# Reading a minibinder interface on a DSBA-like domain

The surface this binder covers includes an exposed strand edge, a neighboring helix rich in aromatic side chains, and nearby loops and helices. It belongs to the target, a DSBA-like thioredoxin domain-containing protein from Pseudomonadota.

Target sequence: MIRSADWYFDFVSPYSYLQFKHFHRLPASLKINLVPVLFAGLLNHWGHKGPAEIPSKRVEMYRYCHWYASRLGVPFRTPPAHPFNPLKVLRLTIALGADQKTVETIFDHIWGQGHDIHTEDGFASLVARLDVADVDDKILSADAQTSAT

Starting design, a 75-residue minibinder: LSKKDKYITVILEVYNVKDGMLAGIWKFKVDDKPDAIKEFMKLLKEVIKVLGDIDDDDDDEENRPFPVIIKIYRN

Folding the sequences together gives this model.
């Protein structure tokens, strides 16, 4: 029997990256639908301050994530600007259909290789890596005129 | 009163143990039938085991397992 699950994640979270890297160990009978979401909205709802917003907690988080990734045999590099605003990359992923290859490529770019997506040049490099030139008009020109929060 | 197309929604909220940060949220749709629920419970145990990386518990000196808290809800 095939079961389906929706998995809600945010590219700003190194823990989402590491959890995603365990998916190959999940039963093949489980179909996983990848759902990009903004964790910052959830944290505000709960009144919690995330460890990435506390400098000493941030260093501890990166050390543990690096350790786990090394033990798992997966690459891990902290991007230069973390936390970053994930709205553009989340919107890009939704526009591309949030398929496993797209999500994996973006996770690997940000957390596997530690590439910056906070700057315009950094984000453009990600778009180029995804090899989706047609989507540039749709995403980059889509003009979130109002900052979405 | 047997309903072949009803679903139970099960939600897992997965947090890192050390800092309480959210790793992800899982939402499952399970057929509201006894056999489907039993099969889902077997699947759920496998999922929790993978997400918690608990097969590494005898290596606590070398590396720590991926430390998660999993909260489970049913609607």
């Amino acid at each position: 029997m095939i079961r389906s699950a929706d998995w809600y994640f945010d590219f700003v979270s190194p823990y989402s990256y590491l959890q995603f890297k365990h998916f190959h160990r999940l039963p093949a009978s489980l179909k996983i639908n990848l759902v990009p979401v903004l964790f910052a909205g959830l944290l505000n709802h709960w009144g919690h301050k995330g460890p990435a917003e506390i400098p000493s907690k941030r260093v501890e988080m990166y050390r543990y994530c690096h350790w786990y990734a090394s033990r798992l045999g997966v690459p891990f590099r902290t991007p230069p600007a973390h936390p970053f605003n994930p709205l553009k990359v989340l919107r890009l992923t939704i526009a591309l259909g949030a398929d496993q290859k797209t999500v994996e490529t973006i996770f690997d770019h940000i957390w596997g290789q530690g590439h910056d997506i906070h700057t315009e040049d950094g984000f453009a490099s990600l778009v180029a890596r995804l090899d989706v030139a047609d989507v540039d008009d749709k995403i980059l020109s889509a003009d979130a005129q109002t900052s979405a929060t | 009163l047997s309903k072949k197309d009803k679903y139970i929604t099960v939600i897992l909220e997965v947090y890192n143990v050390k800092d309480g940060m959210l790793a992800g949220i899982w939402k499952f749709k399970v057929d509201d039938k006894p056999d489907a629920i039993k099969e889902f419970m077997k699947l759920l145990k496998e999922v929790i085991k993978v997400l918690g990386d608990i097969d590494d518990d005898d290596d606590d000196e070398e590396n720590r397992p991926f430390p998660v808290i999993i909260k489970i809800y049913r609607n």

The binder's second strand pairs with target D6 and Y8, while its helix lies across target H22 to L30. All structures and outcomes here are model predictions, untested by experiment. Each variant is made from, and compared with, the best design so far. Residues are the binder's unless marked as the target's.

## M21->F/V50->K/N63->E/P65->V

Q: What happens when a loop methionine becomes aromatic and a helix valine becomes charged?

A: Computed binding goes down. F21 leaves target Y15 for G50 and K57, keeping P51. K50 loses target H22, and nearby D53 loses its salt bridge to target R25, perhaps through competing positive charge. Positions 63 and 65 give up only faint contacts.

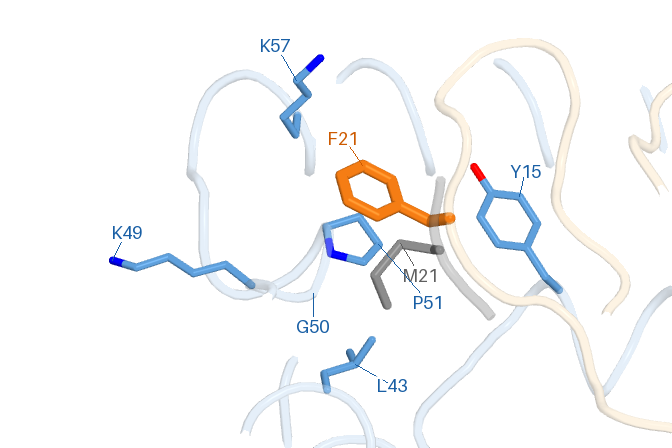
M21->F near target Y15, P51 and K57, with the old side chain gray, the new one orange and target residues blue. These views use one predicted model apiece and draw its polar contacts as dashes; the text counts only contacts that most of the models share.

## L22->S/A23->D/F40->H/E62->D

Q: How does a more polar set of side chains fare?

A: Computed binding drops sharply. L22 rested against target F39 and made a backbone hydrogen bond to target S13; serine does neither. D23 keeps alanine's contacts but brings charge against target Y15, a possible further cost. Positions 40 and 62 were marginal already.

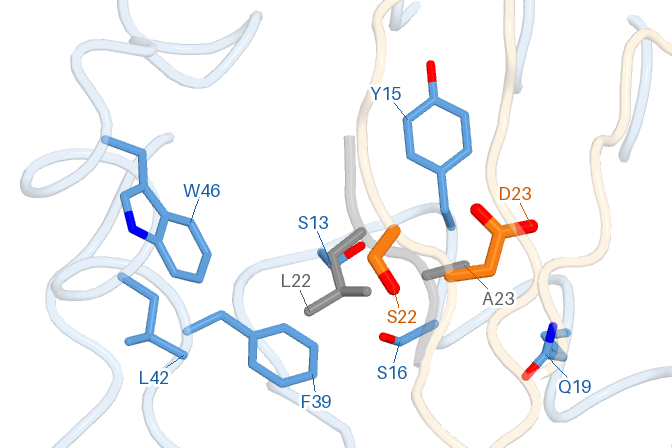
A23->D and L22->S beside target S13, Y15, S16 and F39.

## K18->E/L43->F/G52->N/P65->K

Q: What comes of a helix phenylalanine and three polar swaps?

A: Computed binding goes up, and all four swaps carry forward. F43 meets target R3, P27 and L30 as leucine did, possibly filling the space more fully. The other three have little or no target contact. Elsewhere, M21 reaches target P14 and L51 gains a backbone hydrogen bond to target Q19. No swap can be credited alone.

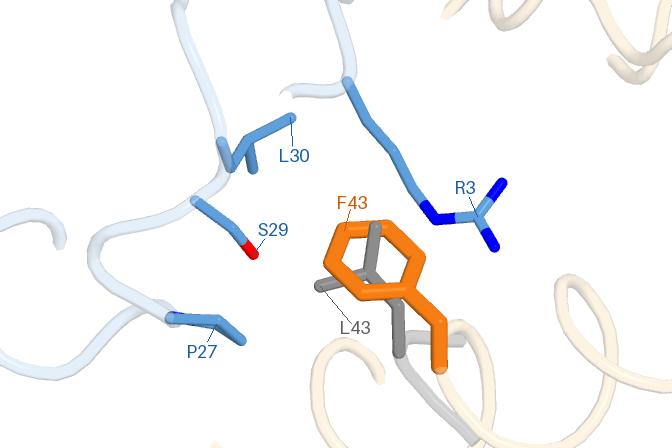
L43->F among target R3, P27 and L30.

## F43->L/V47->F/D53->M/V68->Q

Q: What if the helix's ring moves to position 47 while position 53 loses its charge?

A: This time computed binding goes down. M53 cannot make aspartate's salt bridge to target R25, and it also leaves target H22. L43 loses target R3 and L30. F47 picks up L30 but may crowd W26, which loses target A5 and L26. Position 68 remains peripheral.

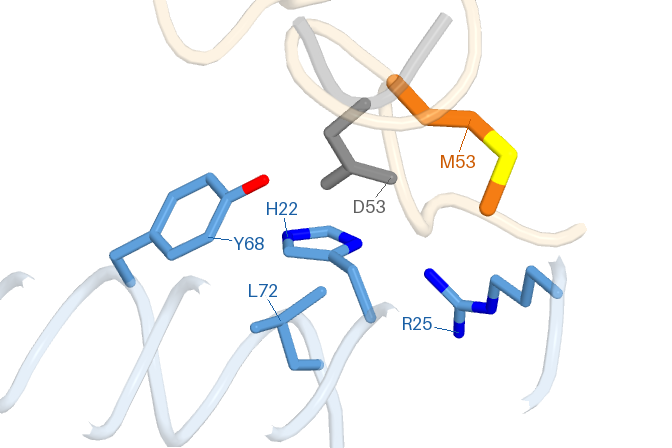
D53->M beside target H22, R25 and Y68.

## D19->Y/W26->I/K29->S/F40->E

Q: How do swaps in and around the pairing strand play out?

A: Computed binding falls steeply. W26 spanned a largely hydrophobic pocket of target A5, W7, F23, L26 and I32; isoleucine reaches only W7, a likely cost. Y19 finds new neighbors but loses aspartate's hydrogen bond to target Y15. E40 gains a salt bridge to target R3, and S29 makes no lasting contact.

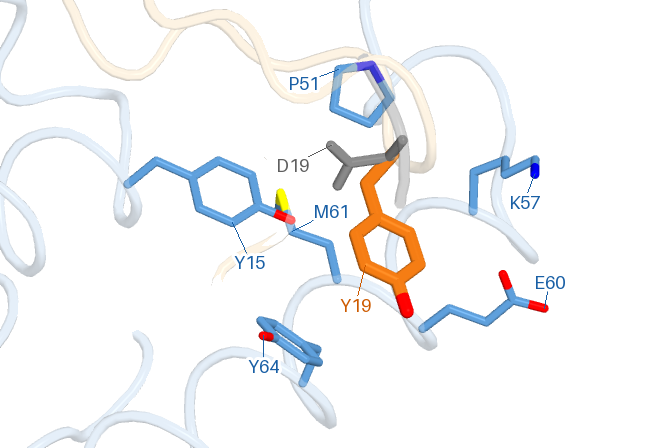
D19->Y near target Y15, E60, M61 and Y64.

## N16->Q/V50->N/L51->D/F66->L

Q: What follows from a longer amide, two polar helix residues and a smaller loop residue?

A: The result is a large drop in computed binding, and the binder shifts position. F66 nestled among target Y15, L18, Q19, Y64 and Y68, while V50 covered target H22, R25 and L26. Their replacements disengage, as does D51, probably outweighing Q16's new hydrogen bond to target Y64.

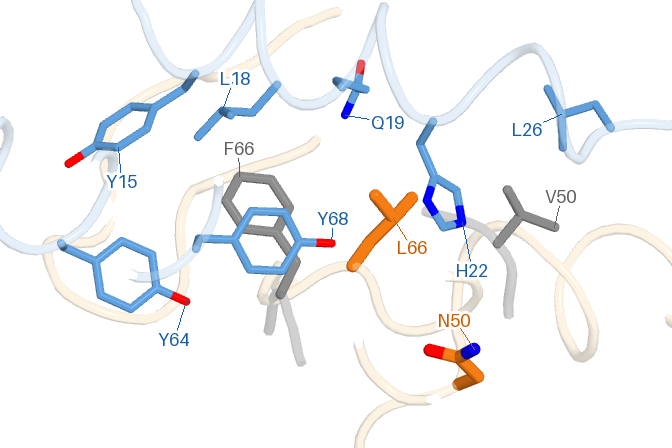
F66->L and V50->N near target Y15, H22, L26 and Y68.

## E18->L/M21->S/K33->N/K65->P

Q: What does reshaping the loops this way do?

A: Computed binding holds about level, and the swaps are not kept. L18 gains target Y64, while S21 retains target Y15 and P51 but loses S13 and P14, so gains and losses may cancel. Positions 33 and 65 have little or no contact either way.

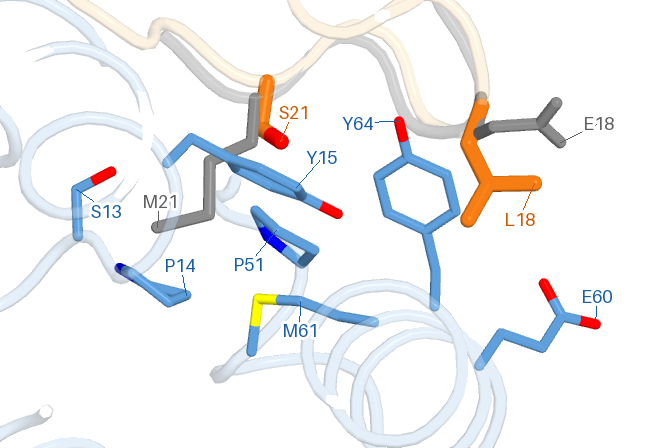
M21->S and E18->L near target Y15, P51 and Y64.

## A23->R

Q: What happens when arginine replaces a small strand residue?

A: Computed binding goes down. R23 keeps alanine's contact with target Y15 and its backbone bond to target S16, and adds a hydrogen bond to target Y64. However, M21 loses target P14 and L22 loses its bond to target S13. The long side chain seems to unsettle the adjoining loop.

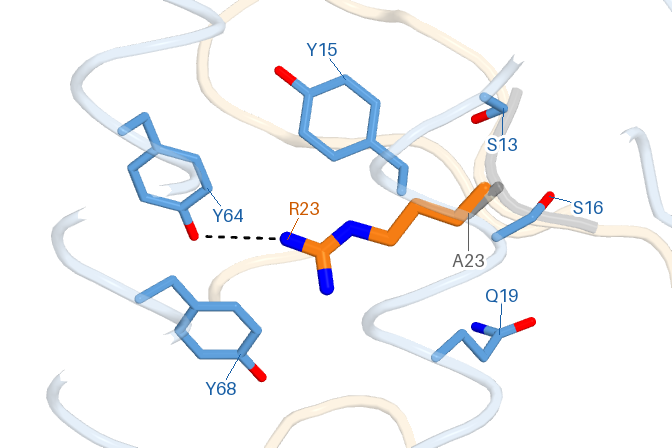
A23->R beside target Y15, S16 and Y64.

## D19->Y/M21->L/L51->T/D53->L

Q: How does the design respond to replacing two aspartates along with M21 and L51?

A: Computed binding goes down a long way. Y19 leaves target Y15, L53 loses the salt bridge to target R25, and T51 only grazes target Q19. L21 stays engaged, but F66 slips off target L18, Q19 and Y68. Added hydrophobic surface apparently does not replace these specific interactions.

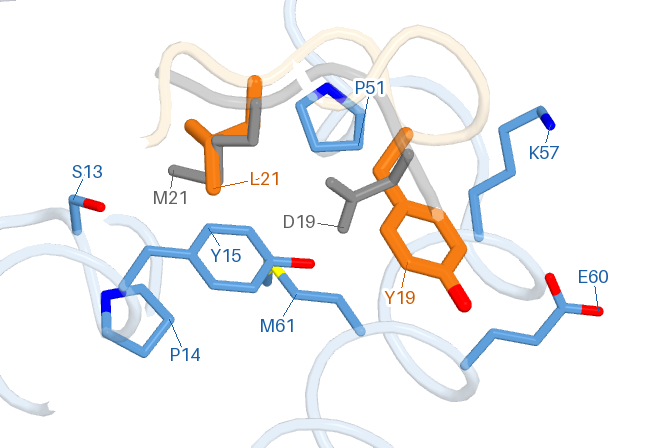
M21->L and D19->Y near target Y15, P51 and M61.

## L51->Q

Q: What does glutamine do opposite the target's own glutamine?

A: It takes computed binding down. Q51 hydrogen-bonds to target Q19, where leucine already had a backbone bond. The contacts explain little; leucine's hydrophobic bulk may help seat the end of the helix.

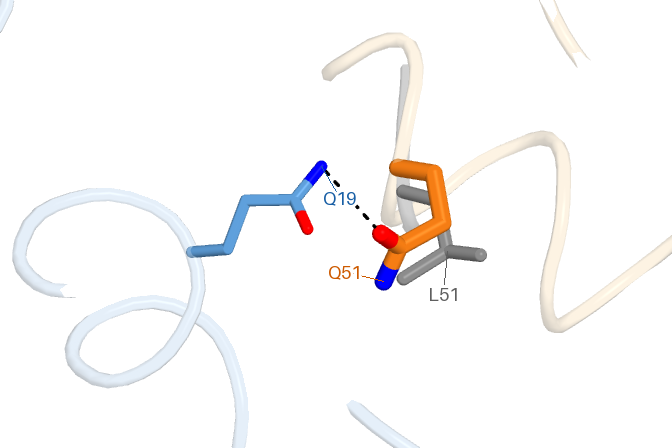
L51->Q beside target Q19.

## E13->Q

Q: Does the charge at strand position 13 matter?

A: Computed binding is essentially unchanged, so E13 stays. Both side chains lie against target W46, suggesting that their shared shape counts for more than charge.

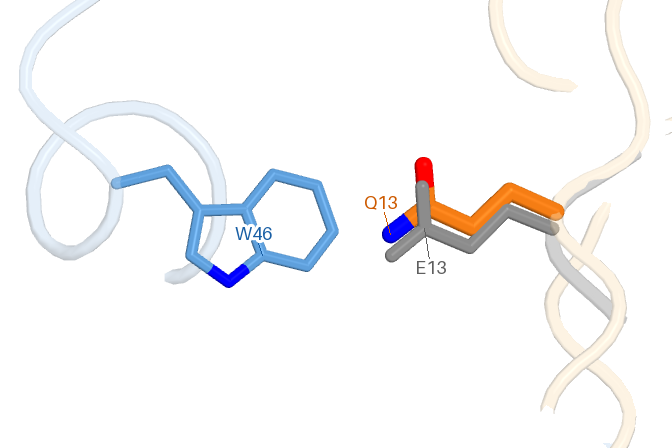
E13->Q against target W46.

## E39->Q

Q: Does the charge at helix position 39 matter?

A: Computed binding scarcely moves, and E39 stays. Either residue only brushes target R3, so there is no salt bridge to lose.

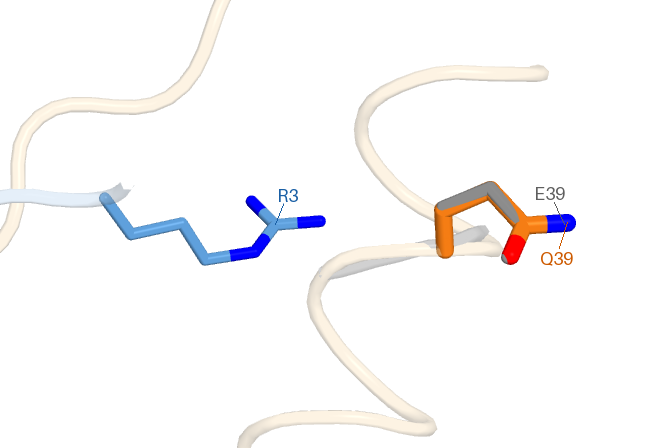
E39->Q near target R3.

## M21->L/G24->V/L51->N/K65->I

Q: What comes of a set that gives the strand's glycine a side chain?

A: A large loss of computed binding follows. V24 presses against target W7 and Q19, possibly displacing the preceding loop. L21 moves from target S13, P14 and Y15 toward H48 through P51, and L22 loses its bond to target S13. N51 hydrogen-bonds to target Q19, while I65 makes no lasting contact.

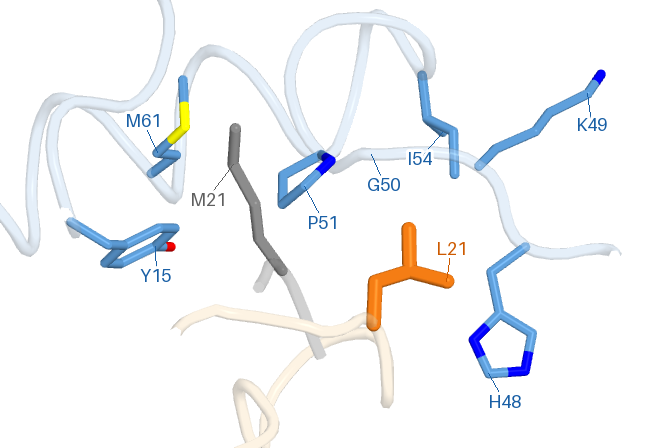
M21->L near target Y15, H48, K49 and P51.

## N16->S

Q: What does a shorter polar residue do at strand position 16?

A: Computed binding goes up, and the swap carries forward. Serine touches target Y15 as asparagine did, and distant D56 gains a salt bridge to target R25. The smaller residue may let the binder settle more comfortably, though the local contacts do not show why.

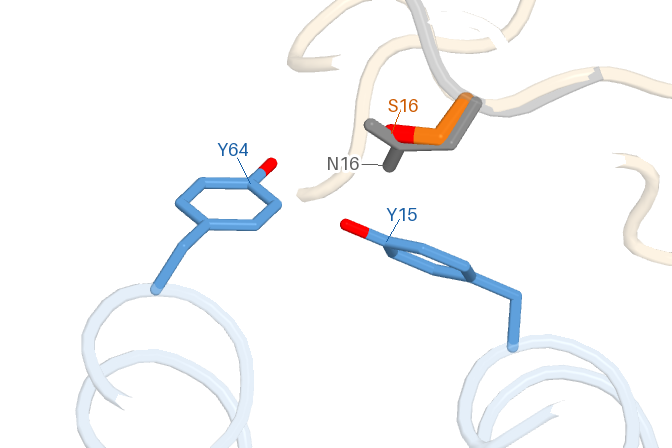
N16->S near target Y15 and Y64.

## D19->V/M21->G/L22->A/F66->R

Q: What happens with a trimmed loop and arginine at position 66?

A: Computed binding plunges. V19 cannot hydrogen-bond to target Y15, and G21 gives up most of methionine's contacts, although A22 keeps leucine's. R66 trades contact with target Y15, L18, Y64 and Y68 for a hydrogen bond to Y64. Both sides of target Y15 probably end up less well covered.

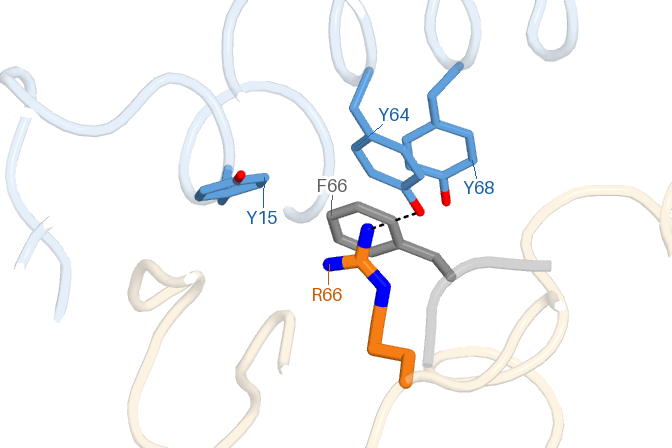
F66->R near target Y15, Y64 and Y68, with the old binder laid onto the new pose.

## L22->Y/A23->E/W26->V/L51->Q

Q: How does the design take two larger residues, a smaller one and a polar one?

A: Computed binding goes far down, and the binder cannot be placed reliably, so its new contacts are unknown. Valine is probably too small for W26's pocket, and Y22 and E23 may crowd the region around target S13 and S16. L51->Q was already unfavorable alone.

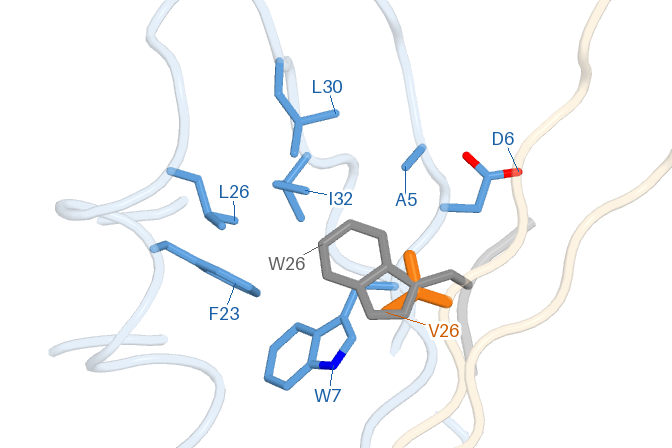
W26->V with target A5, W7, F23, L26 and I32.

## V14->F

Q: What does a ring do at strand position 14?

A: Down goes computed binding. Like valine, F14 only skims target Q19. Meanwhile L51 swaps its backbone bond to that residue for packing, W26 loses target L26, and D53 loses packing against target Y68. The extra bulk appears to rearrange its neighbors.

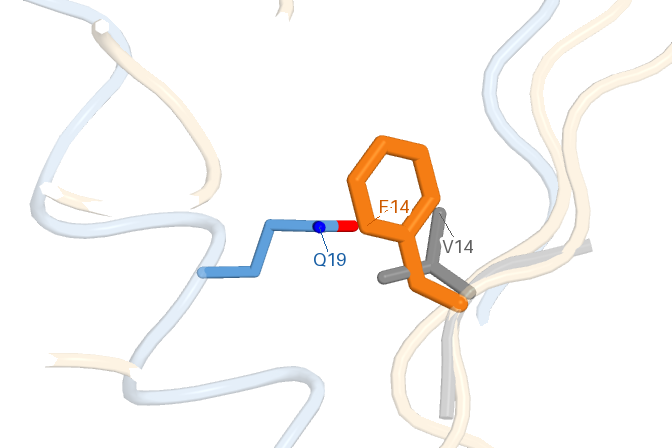
V14->F near target Q19.

## K27->Q/F43->L/D53->E/F66->Y

Q: What is the effect of four fairly conservative swaps?

A: Computed binding stays about the same, and they are not kept. Q27 preserves the backbone pairing with target D6, and E53 makes backbone bonds to target H22 and R25 in place of the salt bridge. L43 loses target R3 and L30, and Y66 only grazes target Y64. The contacts do not explain why these losses cost so little.

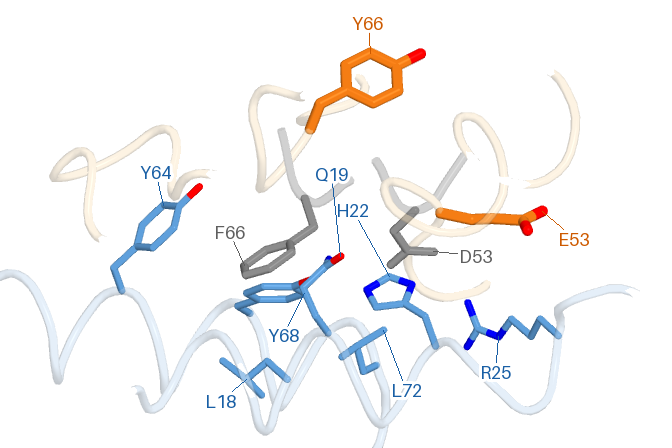
D53->E and F66->Y near target H22, R25, Y64 and Y68.

## The resulting design

The best design overall carries N16->S/K18->E/L43->F/G52->N/P65->K. Its computed binding is above the starting design's, and its interface is predicted with confidence.

Final sequence: LSKKDKYITVILEVYSVEDGMLAGIWKFKVDDKPDAIKEFMKFLKEVIKVLNDIDDDDDDEENRKFPVIIKIYRN

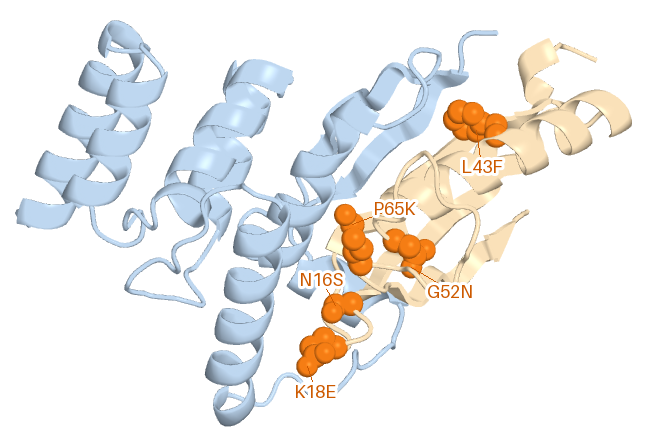
The whole final complex, with the target pale blue, the binder pale orange and side chains that differ from the start as orange spheres.

## What this target wants from a binder

The predictions favor a strand that pairs through I25 and K27 with target Y8 and D6, with a large aromatic, W26, filling the pocket by target W7 and F23. Around target Y15, they favor small residues at 16 and 23, a hydrogen-bonding aspartate at 19, and a loop that keeps L22's backbone bond to target S13.

Along the helix, the predictions favor hydrophobic residues at 43, 47, 50 and 51, followed by an acidic residue at 53 near target R25. Position 66 seems best suited to an aromatic ring, near target Y64 and Y68. Charge appears dispensable at 13 and 39.

Single swaps argue against a ring at 14, arginine at 23 and glutamine at 51. Combined swaps suggest, less certainly, avoiding a smaller residue at 26, valine at 24 and polar residues at 50. A new hydrogen bond is no guarantee of stronger predicted binding, especially when it disturbs the contacts around it.